The target is a STAS domain-containing protein from Pseudomonadota.

Target sequence: MISCDGDRCTLQGPLTMDNVVAVLDEGSRLLPTGPRIVVDLAGVTEVDSAAVSLLLEWRRTAQRSGRKVEFANLSANLKSLAALYGVSDLLGG

Starting minibinder sequence: GKTTYDINIKQYKIEKKPDKYKLFLAAEIKDKDSKDPPEPYLFLIIVKPKKDAKVKFFKYPEYVQKAVEKVLEEIKKNGPNSLPDKKLTVEN

Modelled complex:
């Protein structure tokens, strides 16, 4: 699901209620610990509200450690969900 | 002493299913003793008839779970329209 090259990580496949816990766990092992990372969502094929919850969790975890996470290439559906929950500004929409 | 947390409810929606309700709850949680900004959360809460509500996805600290339980009590008592922008205080 997650592949990282330096400070940029790409997600591939679905990000939904069915897998969000496993993806969070994978990120805890694979996401870089540098001051700034980019999570590229172009490869994400399916999303639901769980995706928004995951992105907020990653953002919160990074901020507590003084790091920044930027999310890139949000799909139209993911942007719409972020807007529905009032968090577009936090996720880069 | 106590640790006090504010919950600021931003949005929620309820999806009815045949055997349960799903509550999606967008809220900001702030530690009143901290200089850190409020932290946004999106919770999925599963409510089944005659069962306790279950907060899904991630394992949250106990104070976060207590904050969600307080929100659920407010919905039960005052209805869903009482919640937008409402602050609740949780003591640890």
């Amino acid at each position: 699901m997650i592949s990282c090259d330096g400070d940029r990580c790409t997600l591939q496949g679905p990000l939904t209620m069915d897998n969000v816990v496993a993806v969070l766990d994978e990120g805890s092992r694979l996401l870089p610990t540098g001051p700034r990372i980019v999570v590229d969502l172009a490869g994400v094929t399916e999303v639901d509200s769980a995706a928004v919850s995951l992105l907020l969790e990653w953002r919160r975890t990074a901020q507590r450690s003084g790091r920044k996470v930027e999310f890139a290439n949000l799909s139209a559906n993911l942007k719409s969900l972020a807007a529905l929950y009032g968090v577009s500004d936090l996720l880069g929409g | 002493g106590k640790t006090t947390y504010d919950i600021n409810i931003k949005q929620y929606k309820i999806e009815k299913k045949p055997d349960k309700y799903k509550l999606f709850l967008a809220a900001e949680i702030k530690d009143k003793d901290s200089k850190d900004p409020p932290e946004p959360y999106l919770f999925l809460i599963i409510v089944k008839p005659k069962k306790d509500a279950k907060v899904k996805f991630f394992k949250y600290p106990e104070y976060v779970q207590k904050a969600v339980e307080k929100v659920l009590e407010e919905i039960k008592k005052n209805g869903p329209n009482s919640l937008p922008d409402k602050k609740l205080t949780v003591e640890n």

Every structure and every change in binding described here is a prediction, not a measurement.

Trial 1 makes two mutations in the binder, Q11N and F58W. Q11, on the first strand, rests against target Y85, while F58, in a loop, lies across the target's helical residues V20, L24, S53, L54 and E57. The binder bearing both is predicted to stick better than the starting design, and it becomes the best design so far. N11 hydrogen-bonds to the backbone of target L84, and W58 keeps the old ring's contacts while adding a hydrogen bond to target E57. Tryptophan offers a broader ring and an NH donor, but either mutation could account for the gain.

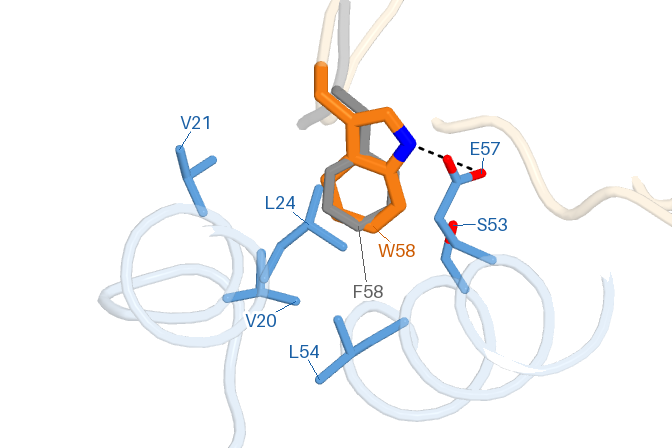
F58W beside target V20, L24, S53, L54 and E57, with the old side chain in gray, the new one in orange and target residues in blue. The close-ups each come from a single predicted structure, whose polar contacts are dashed; the text counts only contacts that most of the models share.

Trial 2 introduces F57G and Y60F. Binder F57 sits against target V20, A50 and S53, whereas binder Y60 only grazes target S53, E57 and R60. When the pair is modeled, the complex is strongly destabilized, so neither is kept. G57 merely brushes target V21, and F60 brushes target E57. The likely cost is the missing ring at 57, perhaps compounded by glycine's flexibility.

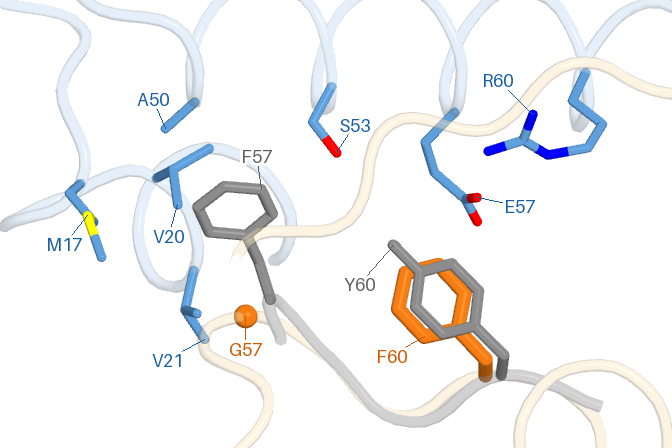
F57G and Y60F with target V20, V21, A50, S53, E57 and R60.

Trial 3 combines F24Y and P40T. On the binder's second strand, F24 touches target M17, S49 and Y85. On the third, P40 touches target L56 and L90 and makes a backbone hydrogen bond to target R60. The predicted outcome is a gain in binding, and both mutations carry forward. Y24 retains S49 and Y85, T40 retains proline's contacts, and binder N11 and F57 pick up target Y85 and M17, respectively. Threonine generally suits a strand better than proline, though the contacts offer no clear explanation.

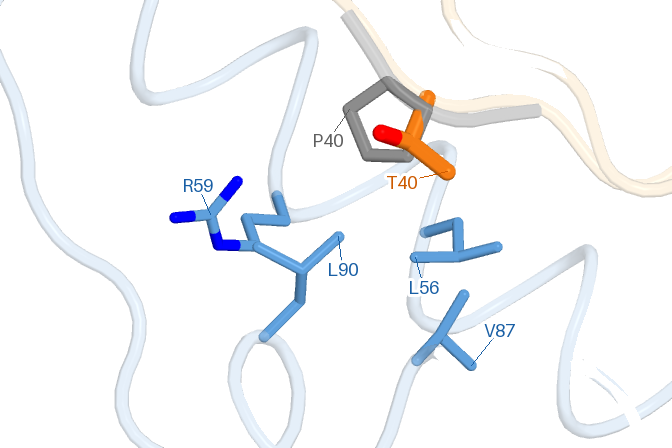
P40T among target L56, R59, V87 and L90.

Trial 4 tests E39D and Y41R. Both original residues lean on target R60, and both reach target R64, E39 by a salt bridge and Y41 by a hydrogen bond. In the prediction, this binder underperforms the best design so far. D39 loses the salt bridge, and R41 forms one with target E57 but lies close to the positive R60. Binder T40 also loses its bond to R60. Charge repulsion and aspartate's shorter reach may both contribute.

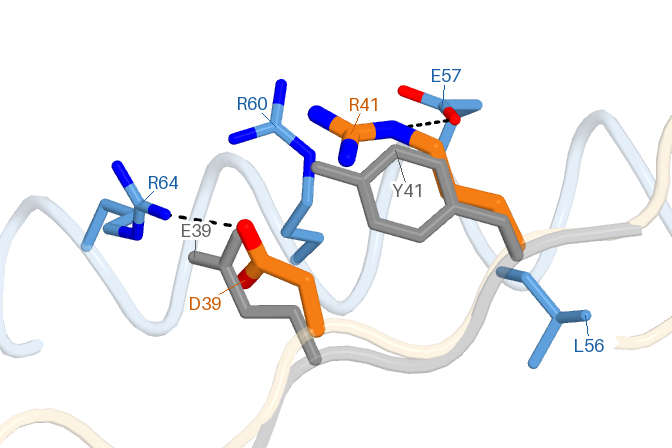
Y41R and E39D near target L56, E57, R60 and R64.

Trial 5 pairs E39W, at the salt bridge to target R64, with W58L, on the target patch running from V20 and L24 to E57. The computed verdict is that the change is strongly destabilizing. W39 lies against target R60 and R64, but L58 reaches only V20 and S53, and binder F57 lets go of target M17 and A50. Leucine is probably too small to replace the ring, although W39 may share the blame.

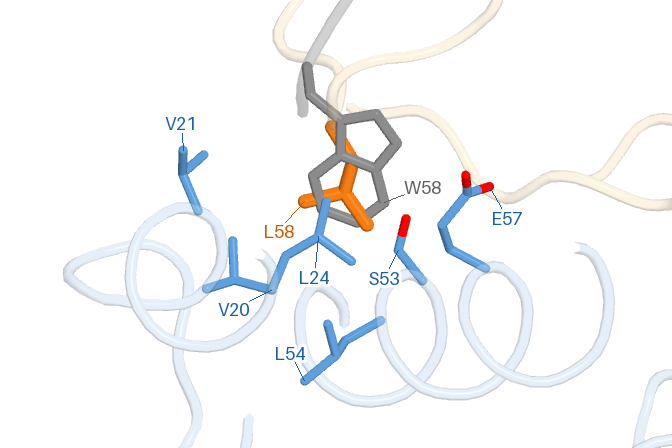
W58L with target V20, L24, S53, L54 and E57.

Trial 6 makes T40I and W58Q. Binder T40 contacts target L56, L90 and R60, and W58 covers the patch around target L24 and L54. This binder is predicted to stick far worse than the best design so far. It has no reliable placement on the target, so new contacts cannot be read. Putting a polar amide over a largely hydrophobic patch is a plausible cause.

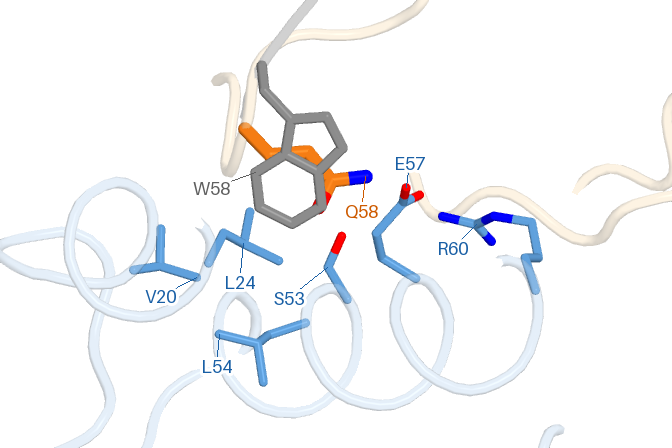
W58Q with target V20, L24, S53, L54, E57 and R60.

Trial 7 introduces Y24E and T40K. Binder Y24 rests on target S49 and Y85, and T40 on target L56 and L90. When these mutations are modeled, the complex is destabilized. E24 hydrogen-bonds to S49 and Y85, while K40 leaves L56, touches target V87 and L90, and forms a salt bridge with target D89. New polar bonds need not be a net gain: they may fail to repay the cost of stripping water from charged groups.

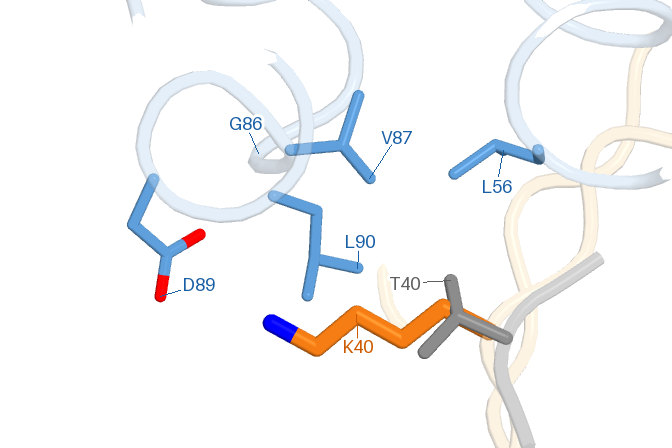
T40K beside target L56, V87, D89 and L90.

Trial 8 tests Y24V and E39K, changing the ring that meets target S49 and Y85 and the acid that pairs with target R64. The predicted outcome is a large loss of binding. V24 touches the same partners with a smaller side chain. K39 stays against target R60 without the salt bridge, and binder Y41 loses its bond to R64. A positive charge beside arginines is probably unfavorable, and thinner packing at 24 may add to the loss.

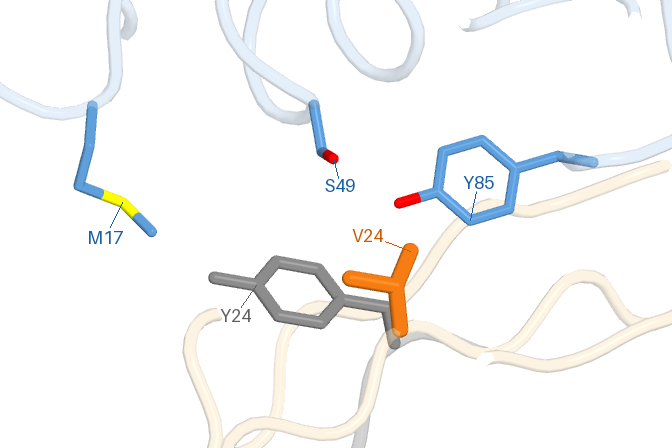
Y24V with target M17, S49 and Y85.

Trial 9 combines K10M and L42W. Binder K10 skims target Y85, G86 and V87. L42 nestles among target S49, V52, S53 and Y85, with a backbone hydrogen bond to S53. The modeled binder falls far short of the best design so far. Both new residues keep the old contacts, though binder Y24 loses target S49. The contacts explain little, but tryptophan may be too bulky for a site that accommodates leucine.

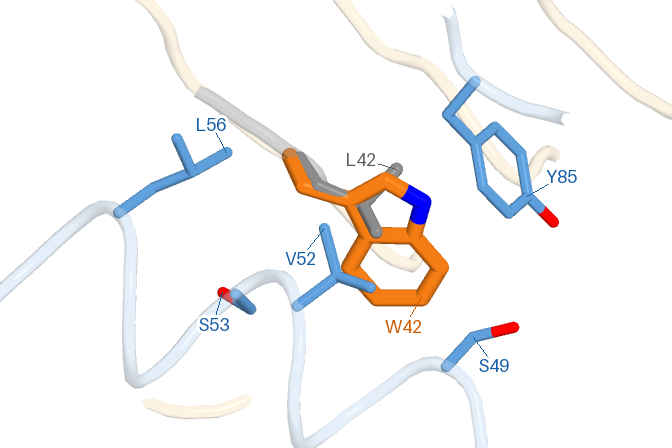
L42W among target S49, V52, S53, L56 and Y85.

Trial 10 makes K10I and K54S. Binder K10 lies at the fringe, near target Y85 through V87, and binder K54 has no lasting contact with the target. The computed verdict is neutral for binding, and the best design so far stands. I10 settles against target G86, while S54 remains out of contact. Neither lysine appears to contribute much.

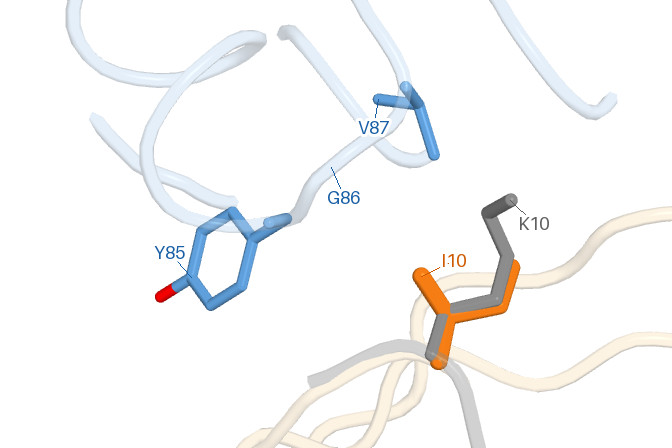
K10I next to target Y85, G86 and V87.

Trial 11 pairs W58K with V68I. Binder W58 spans target V20, L24, S53, L54 and E57, whereas V68, in the binder's helix, makes no consistent target contact. The binder bearing these mutations is expected to stick far worse than the best design so far. Its position on the target is too uncertain to interpret. Loss of the ring is a likely factor, but an effect of I68 on the binder's fold cannot be excluded.

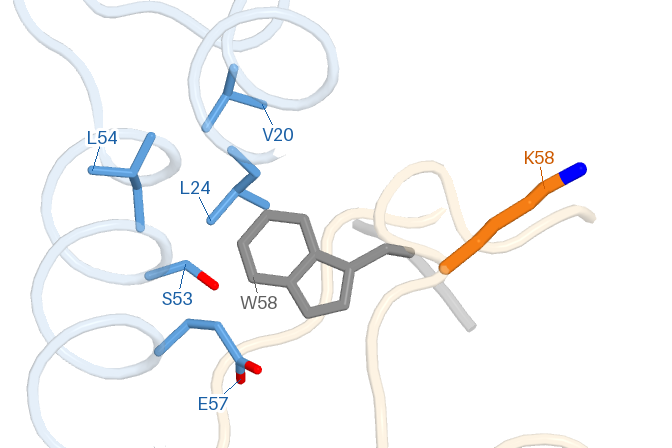
W58K with target V20, L24, S53, L54 and E57.

Trial 12 introduces F57I and Y60D. Binder F57 now rests on target M17, S49, A50 and S53, and Y60 lightly touches target S53, E57 and R60. When the pair is modeled, the complex is greatly destabilized. Neither new residue holds a contact, the binder shifts, and W58 comes away from target V20 and L24. This suggests that one or both of the replaced rings help position the whole loop.

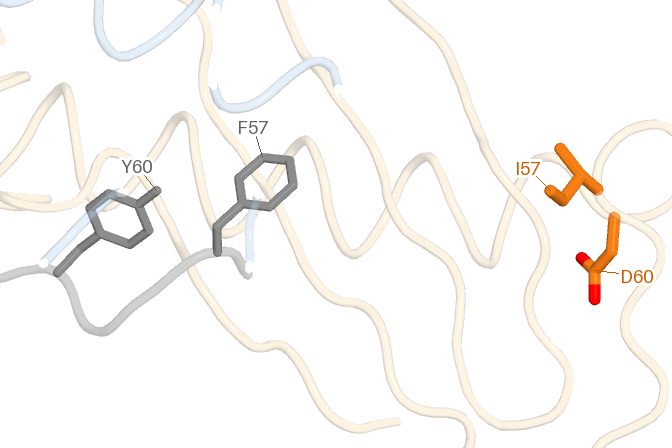
F57I and Y60D, with the old binder laid onto the new pose and no target residue near enough to draw.

Trial 13 tests F57W and W58Q, altering the adjacent rings that cover the target from M17 and A50 across to L24 and E57. The predicted outcome is a large loss of binding. W57 keeps its predecessor's partners and adds a hydrogen bond to target S53, but Q58 disengages, and binder L42 loses its backbone bond to S53. A larger ring at 57 apparently cannot make up for losing the one at 58.

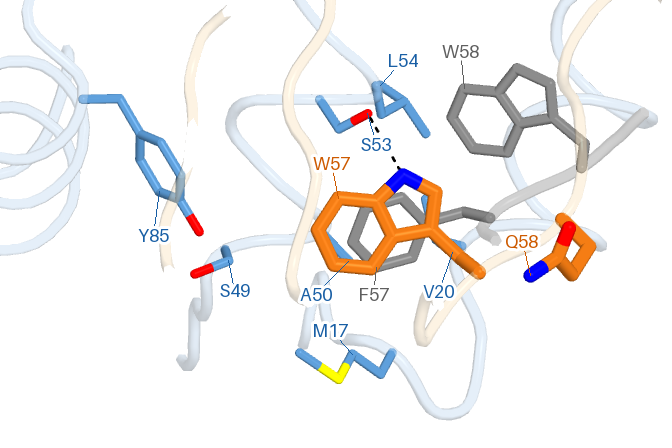
F57W and W58Q with target M17, V20, S49, A50, S53 and L54.

Trial 14 makes E39F and Y63H. Binder E39 touches target R60 and pairs with R64, which binder Y63 only just reaches. The modeled binder performs like the best design so far and is not adopted. F39 lies along target R60, Q63 and R64, H63 is out of contact, and binder D36 takes up a salt bridge with R64. The bridge from position 39 thus seems replaceable, perhaps because ring packing and a nearby acid compensate.

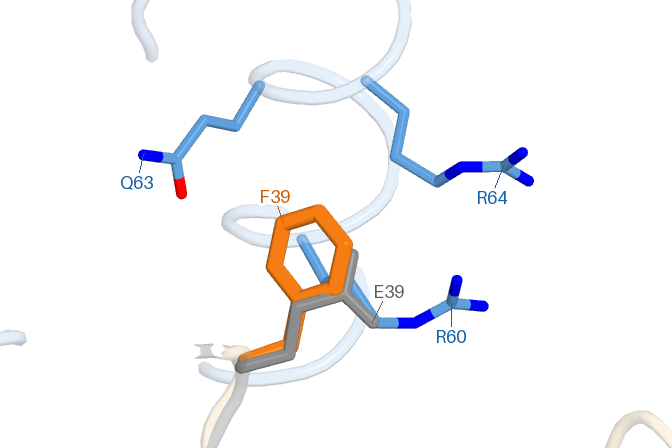
E39F beside target R60, Q63 and R64.

Trial 15 combines K10S, at the edge near target Y85 through V87, with E39D, facing target R60 and R64. The computed verdict is that the pair destabilizes binding. S10 just brushes Y85, D39 keeps the salt bridge this time, and binder T40 loses target L56. Both variants carrying D39 fare worse and lose that L56 contact, so the shorter acid may strain the strand. However, neither isolates it, and the same contact disappears harmlessly in trial 14.

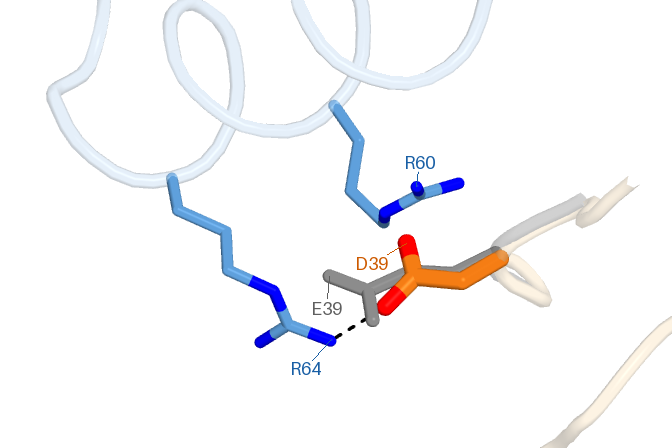
E39D with target R60 and R64.

Trial 16 pairs K10I with W58K. Binder K10 has only glancing contacts around target G86, while W58 covers the patch from target V20 to E57. This binder is predicted to stick worse than the best design so far. I10 again meets G86, and K58 forms a salt bridge with E57 but abandons the rest of the patch. Since K10I is tolerated in trial 10, W58K is the probable cause, with an ion pair failing to replace broad hydrophobic contact.

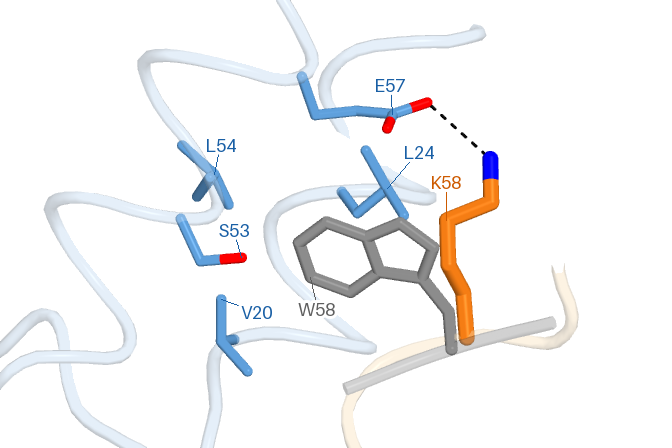
W58K near target V20, L24, S53, L54 and E57.

Trial 17 introduces K10E and F57N. Binder K10 grazes target Y85 through V87, and F57 sits on target M17, S49, A50 and S53. When these mutations are modeled, the complex is severely destabilized. Neither new side chain stays in touch with the target, and binder Y24, A26 and T40 lose target S49, Y85 and L56, respectively. Removing the ring at 57 is the likelier cause, though the charge reversal is not tested separately.

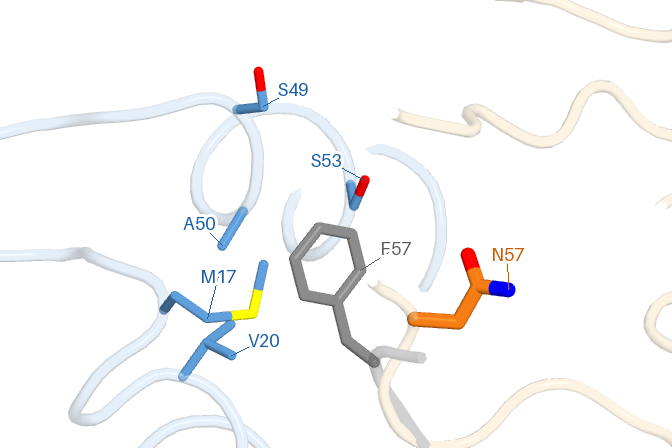
F57N with target M17, V20, S49, A50 and S53.

Trial 18 tests A26L and L72I. A26, on the binder's second strand, touches target Y85, while L72, in its helix, has no regular target contact. The predicted outcome is a gain in binding, and this becomes the best design so far. L26 reaches target V87, and I72 stays out of the interface. Binder N11 gains a hydrogen bond to the backbone of target Y85, and binder Y63 gains one to target R64. Leucine plausibly fills hydrophobic space beyond alanine's reach, although I72 could help indirectly.

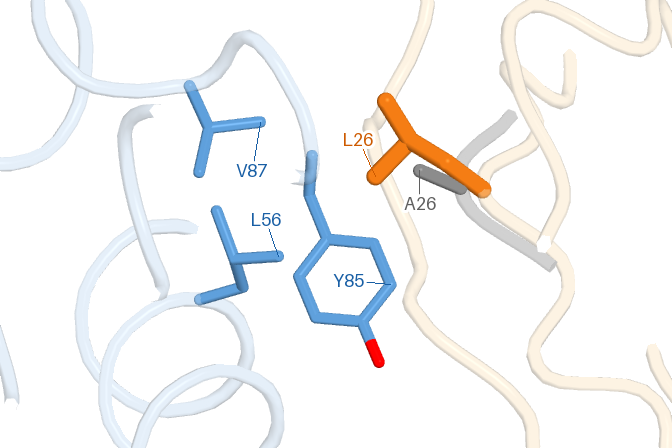
A26L beside target L56, Y85 and V87.

Trial 19 makes F57I and W58L. Binder F57 contacts target M17, S49, A50 and S53, and W58 contacts target V20, L24, S53, L54 and E57. In the prediction, this binder underperforms the best design so far by a wide margin. I57 reaches only V20 and A50, and L58 only L24 and E57. Hydrophobicity alone seems insufficient, probably because branched side chains cover less of this surface than flat rings do.

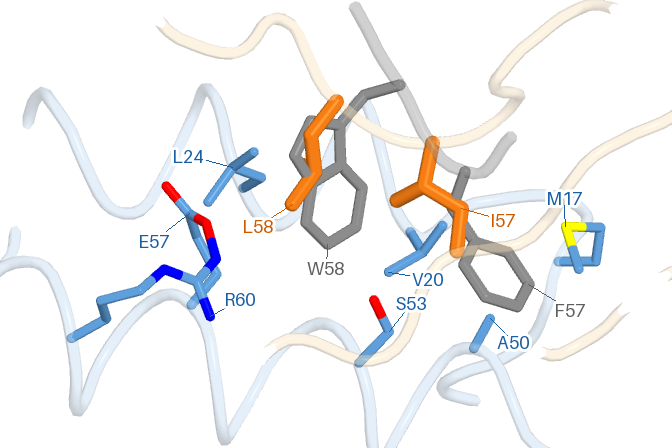
W58L and F57I with target M17, V20, L24, A50, S53 and E57.

The best design overall comes from trial 18. It carries Q11N, F24Y, A26L, P40T, F58W and L72I, and it is predicted to bind far better than the start, with a confidently modeled interface.

Final sequence: GKTTYDINIKNYKIEKKPDKYKLYLLAEIKDKDSKDPPETYLFLIIVKPKKDAKVKFWKYPEYVQKAVEKVIEEIKKNGPNSLPDKKLTVEN

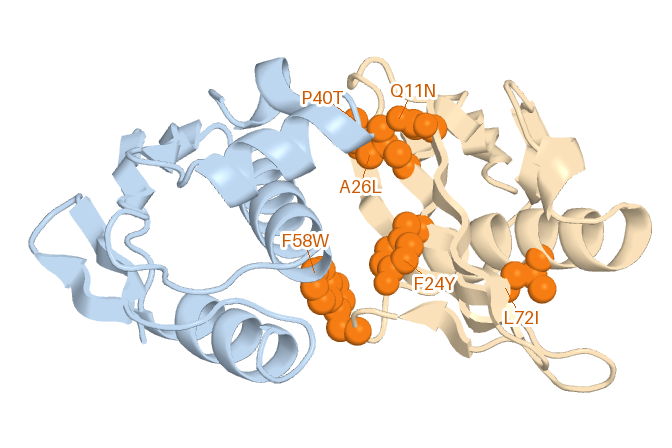
The whole final complex, with the target in pale blue, the binder in pale orange and side chains that differ from the start as orange spheres.

Against this target, the predictions most consistently favor aromatic rings at binder positions 57 and 58: phenylalanine over target M17, S49, A50 and S53, and tryptophan over target V20, L24, L54 and E57. Every variant that gives up either ring fares worse, although each also carries a second mutation.

Along the binder's strands, the predictions favor leucine at 42 against target V52, S53 and Y85, tyrosine at 24 against target S49 and Y85, and leucine at 26 toward target V87. Binder T40 covers target L56 and L90, and L44, never varied, meets target M17. Polar groups complete the interface, with binder N11 bonding to the backbone of target Y85, and binder E39, Y41 and Y63 engaging target R64. Phenylalanine also appears acceptable at 39, as does isoleucine at 10.

The predictions argue against small, aliphatic or polar replacements for the loop rings and, more tentatively, against tryptophan at 42, valine or glutamate at 24, aspartate at 39, and positive charges at 39 through 41, near the target's arginines. They favor preserving broad, well-fitted packing over trading it for a new salt bridge or hydrogen bond.